Mutational analysis of a nanobody designed against an Amycolatopsis VOC family protein

The target is a VOC family protein from Amycolatopsis.

Target sequence: MARLRDVVFDCRHPASLARFRAAALDGYEVAPYDEEELDRLRSLGFSGPEDDPSVLVEAASGPRLFFNQDLTGDSVERLVALGARVLADPEGNEFCLVIP

Starting nanobody (VHH) sequence, numbered sequentially along the chain: QVQLVESGGGSVQAGGSLRLSCAASGTTDSINVYGWFRQAPGKEREGVAALFTGNGAAYYADSVKGRFTVSLDNAKNTVYLQMNSLKPEDTALYYCAAMRIYFTRVGRPEFYDYWGQGTQVTVSA

The two are predicted to dock like this:
Amino acid sequence: MARLRDVVFDCRHPASLARFRAAALDGYEVAPYDEEELDRLRSLGFSGPEDDPSVLVEAASGPRLFFNQDLTGDSVERLVALGARVLADPEGNEFCLVIP
Amino acid sequence: QVQLVESGGGSVQAGGSLRLSCAASGTTDSINVYGWFRQAPGKEREGVAALFTGNGAAYYADSVKGRFTVSLDNAKNTVYLQMNSLKPEDTALYYCAAMRIYFTRVGRPEFYDYWGQGTQVTVSA
Repeated sequence: MARLRDVVFDCRHPASLARFRAAALDGYEVAPYDEEELDRLRSLGFSGPEDDPSVLVEAASGPRLFFNQDLTGDSVERLVALGARVLADPEGNEFCLVIP
Repeated sequence: QVQLVESGGGSVQAGGSLRLSCAASGTTDSINVYGWFRQAPGKEREGVAALFTGNGAAYYADSVKGRFTVSLDNAKNTVYLQMNSLKPEDTALYYCAAMRIYFTRVGRPEFYDYWGQGTQVTVSA
């Protein structure tokens, strides 16, 4: 029997939306950032958690929730990434935009 | 469904170089990150390098920065790990992995969906 493991939400502001949704869900919290994760963000060119283009919200049980920036500078880049995740993508995003 | 097959492992003296290859097949368009991991005997599997397929950004663990380079040949769907200035501490089983979800915690193995069987790298003093 299949179980939902991961859910991906496209959004403009991952950090802020993740905090909002975690506050509304019992047992869910924004995955904490330790020094290793902060260092990784900086090495990838992000200044900190507020700029993280993909924020995880998780609980002790239940699916992991990923909040991914759909406006990381380019809707085309987001569309390509979502297209590669067939099972998660067709759920309608105007994200089917094709840039000529 | 993605399959990953590593190759290029072997034995080399300290200071030498090796290039690992990871041939990806199947629905590779679904992959947002390719990662290289390694596991030495008695140690935990650790992230070594990662490559974001969308823009080519790369991440390296501190222990390999400046010595290892990850790259992708889109025409061959093959990910490479160029390992220079090898040390005995680099001796490990090296794994290629692929992540469907775009995520920045690329050193964490639990977020990778597909794994190769690994290729052994042995660096002698």

All structures and binding effects are computational predictions, with no experimental measurements behind them.

Design 1 carries F111L in CDR3 of the binder, and predicted affinity falls sharply. In the parent sequence, here the starting nanobody, the Phe111 ring lies against target Leu56, Arg64 and Phe66. The smaller leucine keeps Arg64 and Phe66 but no longer reaches Leu56. The pose also shifts: binder Ile101 leaves target Asp6 and Phe66, and binder Tyr59 moves from target Arg40 to Glu36. In this sequence the ring appears to help hold the whole nanobody in position. The mutation is not retained.

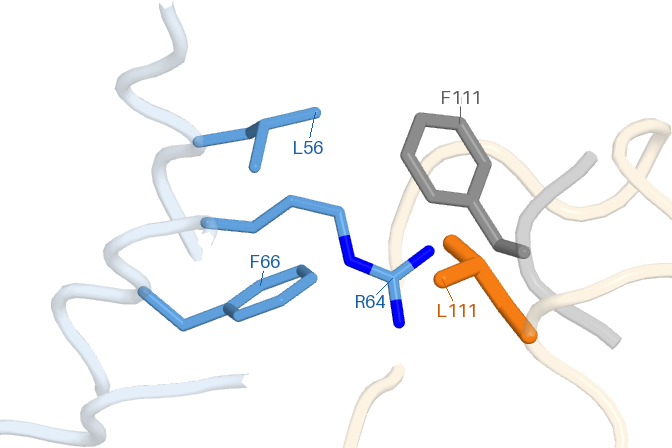
Binder mutation F111L, with the old side chain in gray, the new one in orange, and target Leu56, Arg64 and Phe66 in blue. These views use one predicted model apiece and draw its polar contacts as dashes; the discussion ignores those that don't recur across predictions.

Design 2 combines S30G in CDR1, Y59E in CDR2 and R105L in CDR3. Predicted affinity falls steeply, and no reliable binding pose emerges. Binder Ser30 has no stable target contact in the parent sequence, whereas Tyr59 rests against target Arg40. Binder Arg105 lies against target Glu37 and hydrogen-bonds to the backbone of target Ala31 and Pro32. A leucine side chain cannot donate those bonds, which is a plausible cause, although the three effects cannot be separated. The parent sequence is kept.

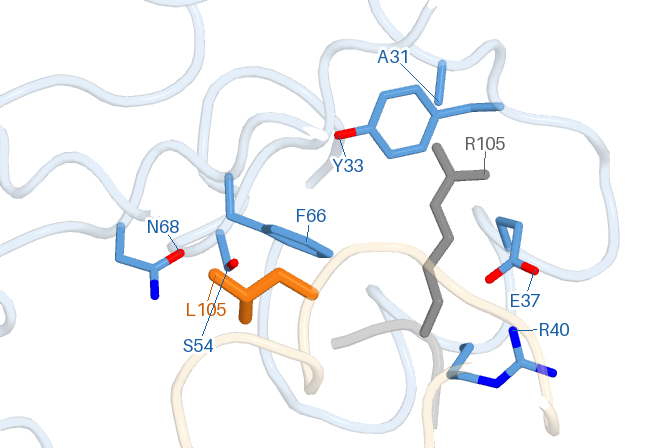
R105L superimposed on the earlier pose, with target residues including Ala31, Tyr33, Glu37 and Arg40.

Design 3 pairs Y102P with R105H in CDR3, and predicted affinity falls far below that of the parent sequence, leaving the binding mode uncertain. Binder Tyr102 normally contacts target Pro53 and Ser54, while its backbone hydrogen-bonds to target Ser54 and Asn68. Proline lacks an amide hydrogen and restricts loop geometry, and histidine is shorter than arginine and usually uncharged. Either could disturb the loop's hydrogen bonding, and both are discarded.

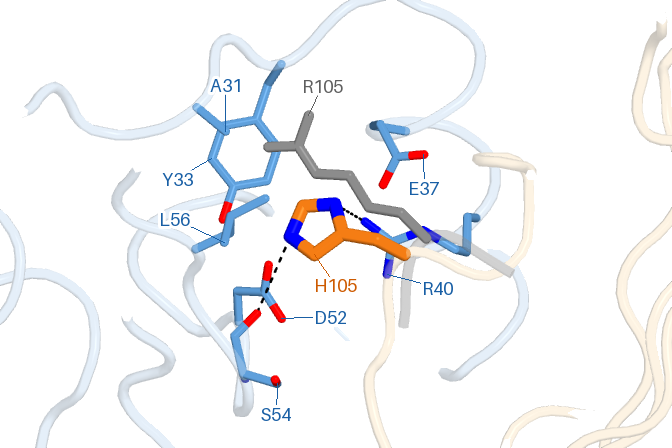
R105H among target residues including Ala31, Glu37, Arg40 and Asp52.

With F103T in CDR3, design 4 leaves predicted affinity essentially unchanged. The phenylalanine contacts target Ser54, Leu56 and Phe66, of which threonine retains only Phe66. Elsewhere, binder Arg108 switches its salt bridge from target Glu37 to Glu58, binder Ile101 loses target Val8, and binder Asp62 approaches the similarly charged target Asp39. An aromatic ring therefore seems dispensable at position 103, but threonine offers no advantage and is not adopted.

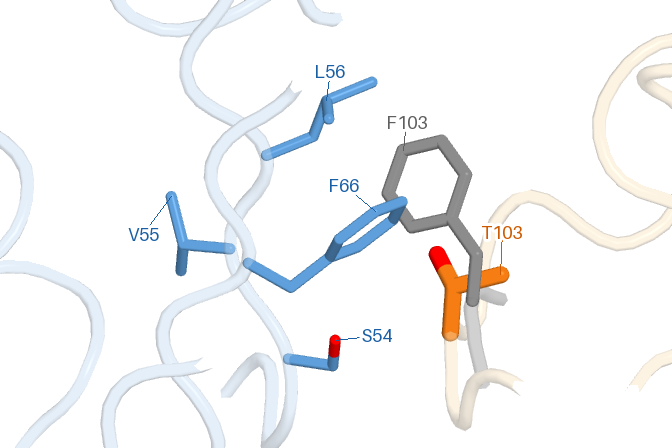
F103T beside target Ser54, Val55, Leu56 and Phe66.

Design 5 introduces Y102F and F103Y, in effect moving a hydroxyl group between adjacent CDR3 rings, and predicted affinity falls. Both rings keep their packing partners, but the backbone of binder residue 102 loses its hydrogen bond to target Asn68. Binder Asp62 again comes close to target Asp39. The missing bond or the cost of placing a hydroxyl beside the nonpolar target Leu56 and Phe66 may be responsible. Neither mutation is carried forward.

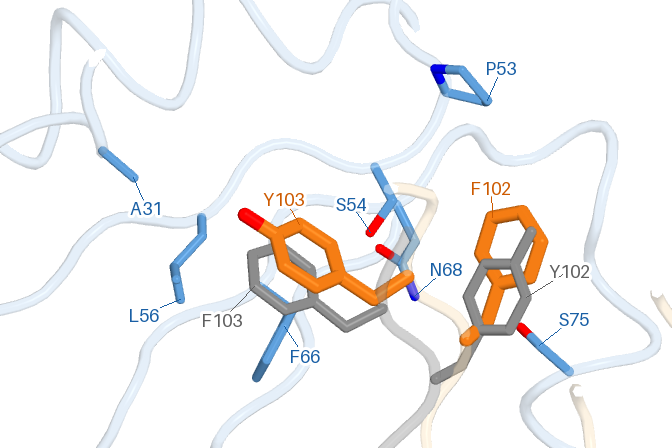
Y102F and F103Y with target residues including Pro53, Ser54, Leu56, Phe66 and Asn68.

Design 6 carries V33I in CDR1, and predicted affinity rises. Neither valine nor the slightly larger isoleucine makes a persistent contact with the target. At the interface, binder Thr104 gains packing against target Asp52 and loses it against target Leu44. These contacts do not clearly explain the gain, which may arise indirectly from packing within the nanobody. This design becomes the parent sequence.

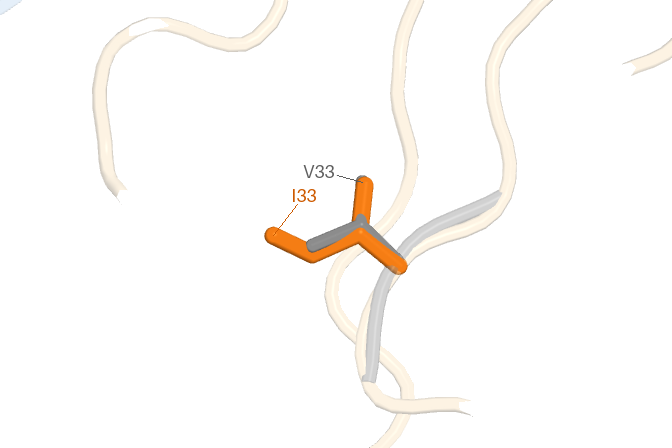
V33I with the earlier binder superimposed on the new pose and no target residue near enough to draw.

In design 7, T28I in CDR1 accompanies E110D in CDR3, and predicted affinity falls markedly. Binder position 28 has no lasting target contact with either side chain, and position 110 only grazes target Arg64 as glutamate or as the shorter aspartate. The contacts leave the loss unexplained, and the pair is dropped.

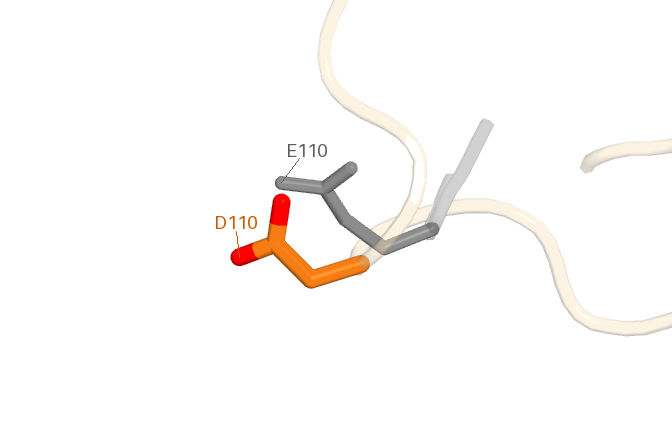
E110D, with no target residue close enough to be shown.

Design 8 combines A58T in CDR2 with E110D and F111L, giving a large fall in predicted affinity. Binder Thr58, like the alanine it replaces, only brushes target Leu44. Binder Asp110 makes a backbone hydrogen bond to target Arg64 but sits near the negative charge of target Glu58, while binder Leu111 gives up target Leu56 and Arg64 and keeps only Phe66. The hydrogen bond from binder Tyr102 to target Ser54 disappears, as does the salt bridge from binder Arg108 to target Glu37. Despite some new packing elsewhere, CDR3 seems less well seated, and the parent sequence stands.

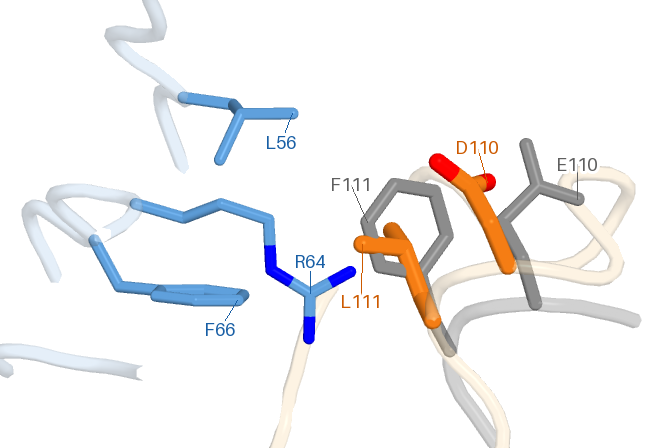
F111L and E110D with target Leu56, Arg64 and Phe66.

Design 9 introduces Y59R in CDR2 with V106N and F111W in CDR3. Predicted affinity falls sharply, and the complex cannot be modelled with confidence. In the parent sequence, binder Tyr59 lies against target Arg40, which binder Val106 contacts only marginally. Arginine at position 59 could be repelled by that positive charge, and tryptophan may be too bulky for the site formed by target Leu56, Arg64 and Phe66. Neither explanation is isolated, and all three mutations are set aside.

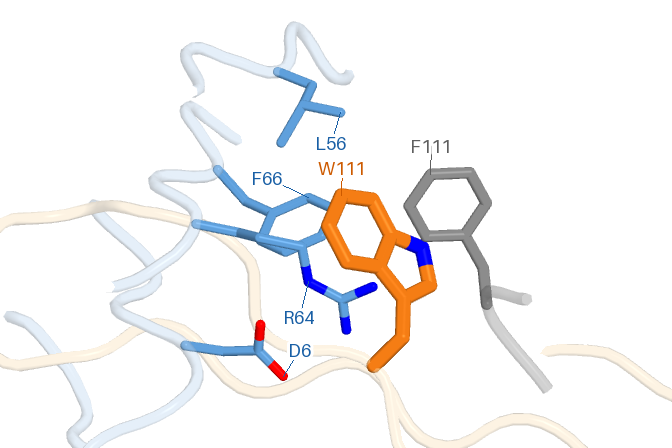
F111W superimposed on the earlier pose, with target Asp6, Leu56, Arg64 and Phe66.

Design 10 carries E110D alone, and predicted affinity falls. Contact with target Arg64 remains marginal, and binder Thr104 regains target Leu44, so the contacts show no obvious cause. The loss is smaller than in designs 7 and 8, which share this parent sequence, suggesting that their other mutations add to the penalty. The parent sequence keeps its glutamate.

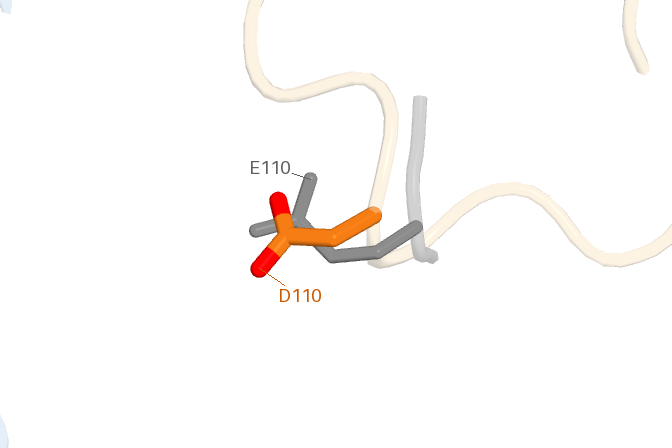
Binder mutation E110D, with no target residue within drawing range.

Design 11 alters CDR3 through R105W, R108N and F111S, and predicted affinity falls steeply, with no dependable pose. In the parent sequence, binder Arg105 bonds to the target backbone at Ala31 and Pro32, and binder Arg108 forms a salt bridge with target Glu37. The mutations remove both positive charges and put a small polar serine where a ring covered target Leu56 and Phe66. The combined loss of polar and hydrophobic contacts probably accounts for the result, and none of the mutations is kept.

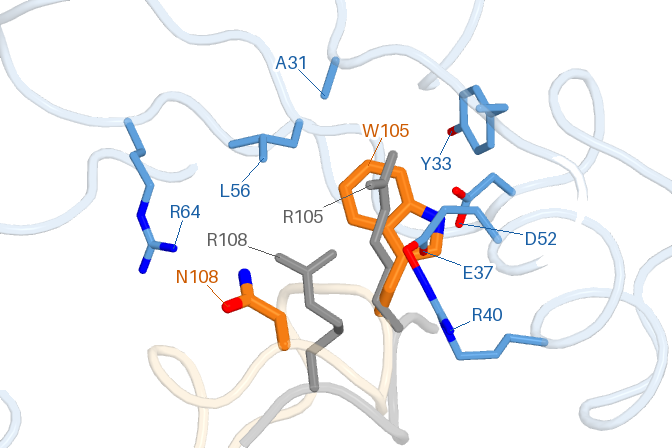
R105W and R108N with target residues including Ala31, Glu37, Arg40 and Arg64.

Design 12 combines D29S in CDR1 with M99A and G107T in CDR3, and predicted affinity rises. The mutated residues hardly engage the target: position 29 still only skims target Arg78, position 99 has no stable contact, and position 107 loses a faint one with target Arg40. Their neighbors change more. Binder Thr104 gains a hydrogen bond to the backbone of target Ser54 and packs against target Leu44 in place of Asp52. Binder Arg105 gains a salt bridge with target Glu37, while binder Phe103 withdraws from target Ser54 and Leu56.

Removing the bulk of methionine or the flexibility of glycine may let CDR3 settle into a more favorable shape, but no single mutation can be credited. All three join V33I in the parent sequence.

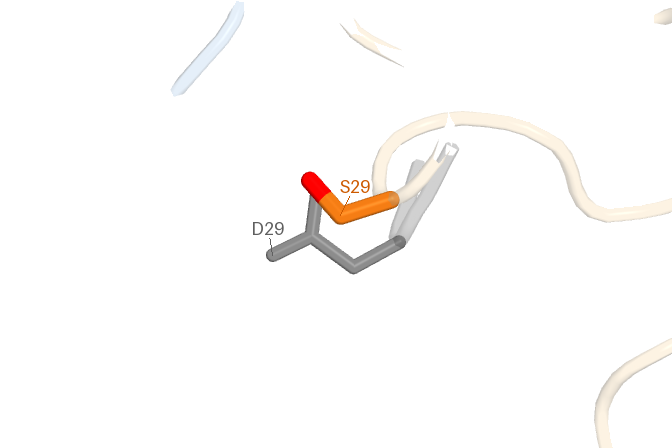
D29S, with no target residue near enough to appear.

Design 13 brings together A58P and Y59F in CDR2 and R105Y in CDR3. Predicted affinity falls by a wide margin, and the binder has no well-defined placement. In the parent sequence, binder Arg105 now lies along target Ala31, Glu37, Arg40 and Leu56 while making its hydrogen bonds and salt bridge, a combination that neutral tyrosine is unlikely to reproduce. Proline at position 58, on the fringe of target Leu44, and the loss of the Tyr59 hydroxyl near target Arg40 may also contribute. The design is not carried forward.

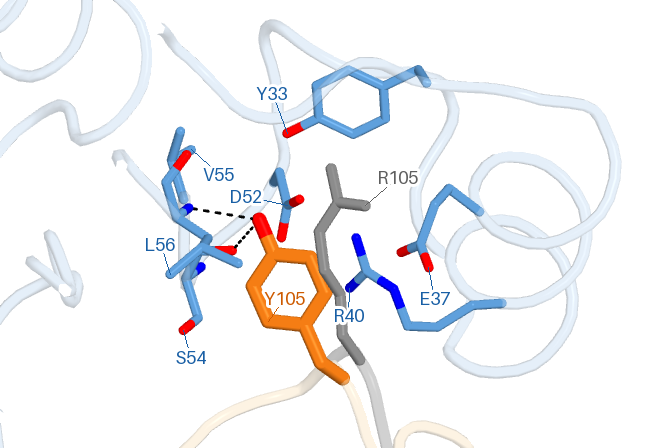
R105Y with target residues including Tyr33, Glu37, Arg40 and Leu56.

With Y102M and F111E in CDR3, design 14 shows a large fall in predicted affinity and yields no trustworthy pose. Flexible methionine replaces the ring that rests on target Pro53 and Ser54. Glutamate could in principle pair with target Arg64, but it also brings a charge to the hydrophobic target Leu56 and Phe66. Either mutation could be responsible, and the parent sequence is retained.

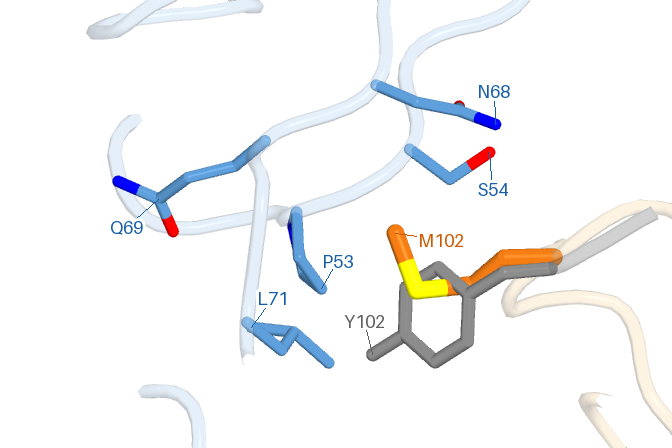
Y102M beside target Pro53, Ser54, Asn68, Gln69 and Leu71.

Design 15 mutates each CDR, through S30I, Y59R and F103L, and predicted affinity falls sharply, with the pose unresolved. In the parent sequence, binder Ser30, Tyr59 and Phe103 contact target Leu82, Arg40 and Phe66, respectively. Because position 103 tolerates threonine in design 4, repulsion between the new arginine and target Arg40 or crowding by isoleucine seems the likelier cause, though neither is tested alone. All three mutations are discarded.

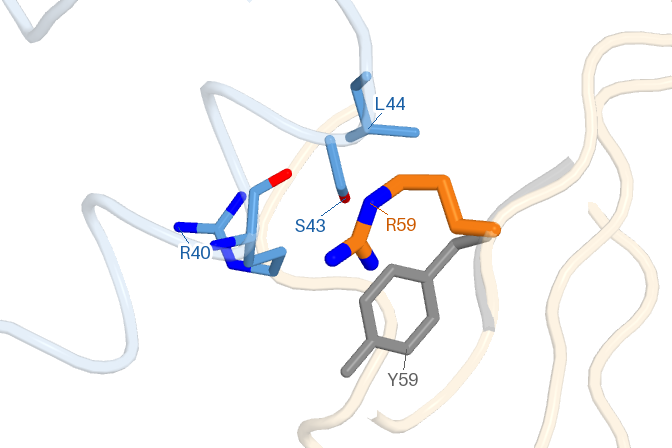
Y59R superimposed on the earlier pose, with target Arg40, Ser43 and Leu44.

Design 16 pairs A58V in CDR2 with R108N in CDR3, and predicted affinity holds about steady. Binder position 58 remains at the edge of target Leu44. Asparagine gives up the salt bridge that binder Arg108 makes with target Glu58 in this parent sequence, while binder Thr104 gains packing against target Leu41 and Asp52. The bridge may contribute little, or the added packing may offset its loss. The parent sequence is unchanged.

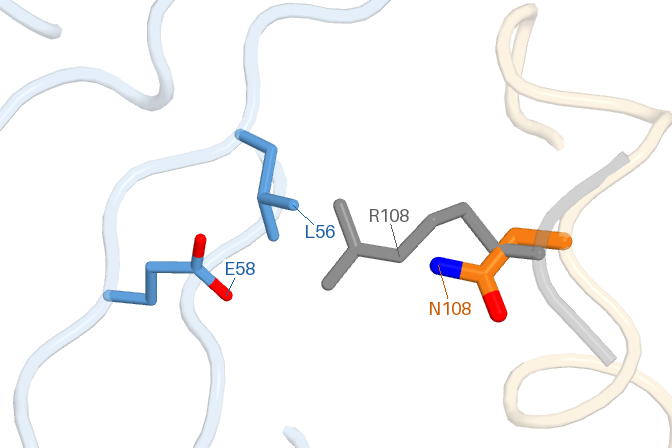
R108N with target Leu56 and Glu58.

Design 17 combines E110D and F111L in CDR3, and predicted affinity rises. Binder Asp110 keeps the backbone hydrogen bond to target Arg64 and adds a salt bridge to the same residue. Binder Leu111 loses target Leu56 but stays against Arg64 and Phe66. Each mutation is unfavorable alone in an earlier parent sequence, as is the pair alongside A58T, so their effect appears to depend on context. One possibility is that the mutations from design 12 position the loop so that the shorter acid can pair with target Arg64 beside a smaller neighbor. Both mutations are retained.

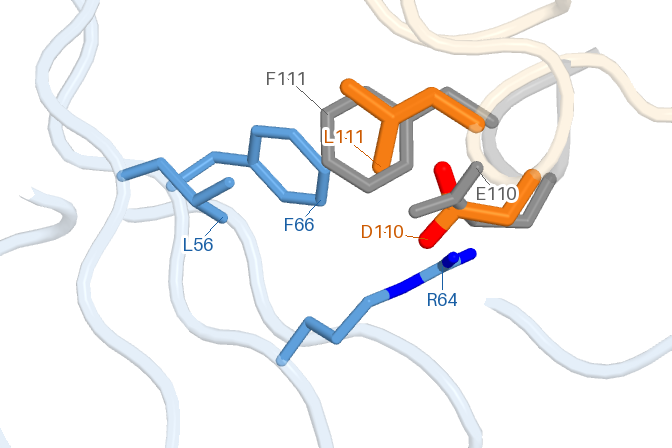
F111L and E110D beside target Leu56, Arg64 and Phe66.

Design 17 is the best overall, carrying D29S, V33I, M99A, G107T, E110D and F111L. Its modelled interface is confident, and its predicted affinity is far above that of the starting nanobody.

Final sequence: QVQLVESGGGSVQAGGSLRLSCAASGTTSSINIYGWFRQAPGKEREGVAALFTGNGAAYYADSVKGRFTVSLDNAKNTVYLQMNSLKPEDTALYYCAAARIYFTRVTRPDLYDYWGQGTQVTVSA

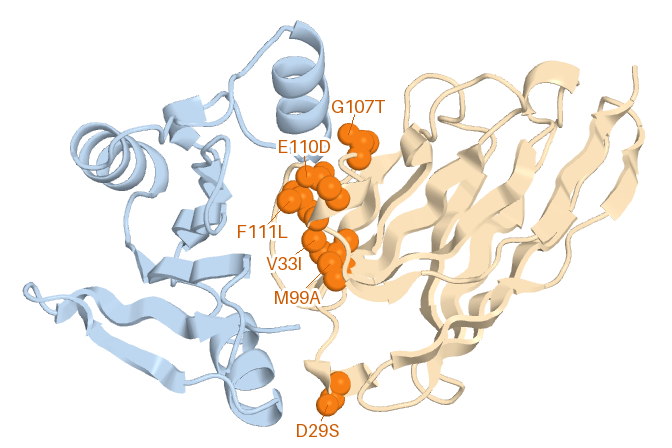
The whole final complex, with the target in pale blue, the binder in pale orange and the side chains that differ from the start as orange spheres.

Against this target, the predictions favor an interface carried by CDR3, with hydrophobic packing and polar anchors. Binder Ile101, Phe103 and Leu111 gather around target Phe66, and binder Tyr102 sets a ring against target Pro53 while its backbone bonds to target Ser54 and Asn68. The small polar Thr104 of the binder hydrogen-bonds to target Asp52 and Ser54, and the long, positive Arg105 reaches both target Glu37 and the backbone of target Ala31 and Pro32. An acid at binder position 110 suits target Arg64 when the loop allows a salt bridge. In support, binder Phe52 and Tyr59 provide aromatic packing on target Leu44 and Arg40, and binder Ile31, Asn32 and Thr53 hydrogen-bond to target Arg78.

The predictions disfavor replacing binder Tyr59, Tyr102 or Arg105, or placing a polar, charged or very large side chain at position 111, although this evidence comes entirely from combined mutations. Position 111 appears to need a hydrophobic residue, with the choice between phenylalanine and leucine depending on the surrounding sequence, whereas the ring at 103 and the charge at 108 seem less important. Predicted gains also come from residues with little or no target contact, so a mutation that is unfavorable in one sequence can merit another test once the residues around it change.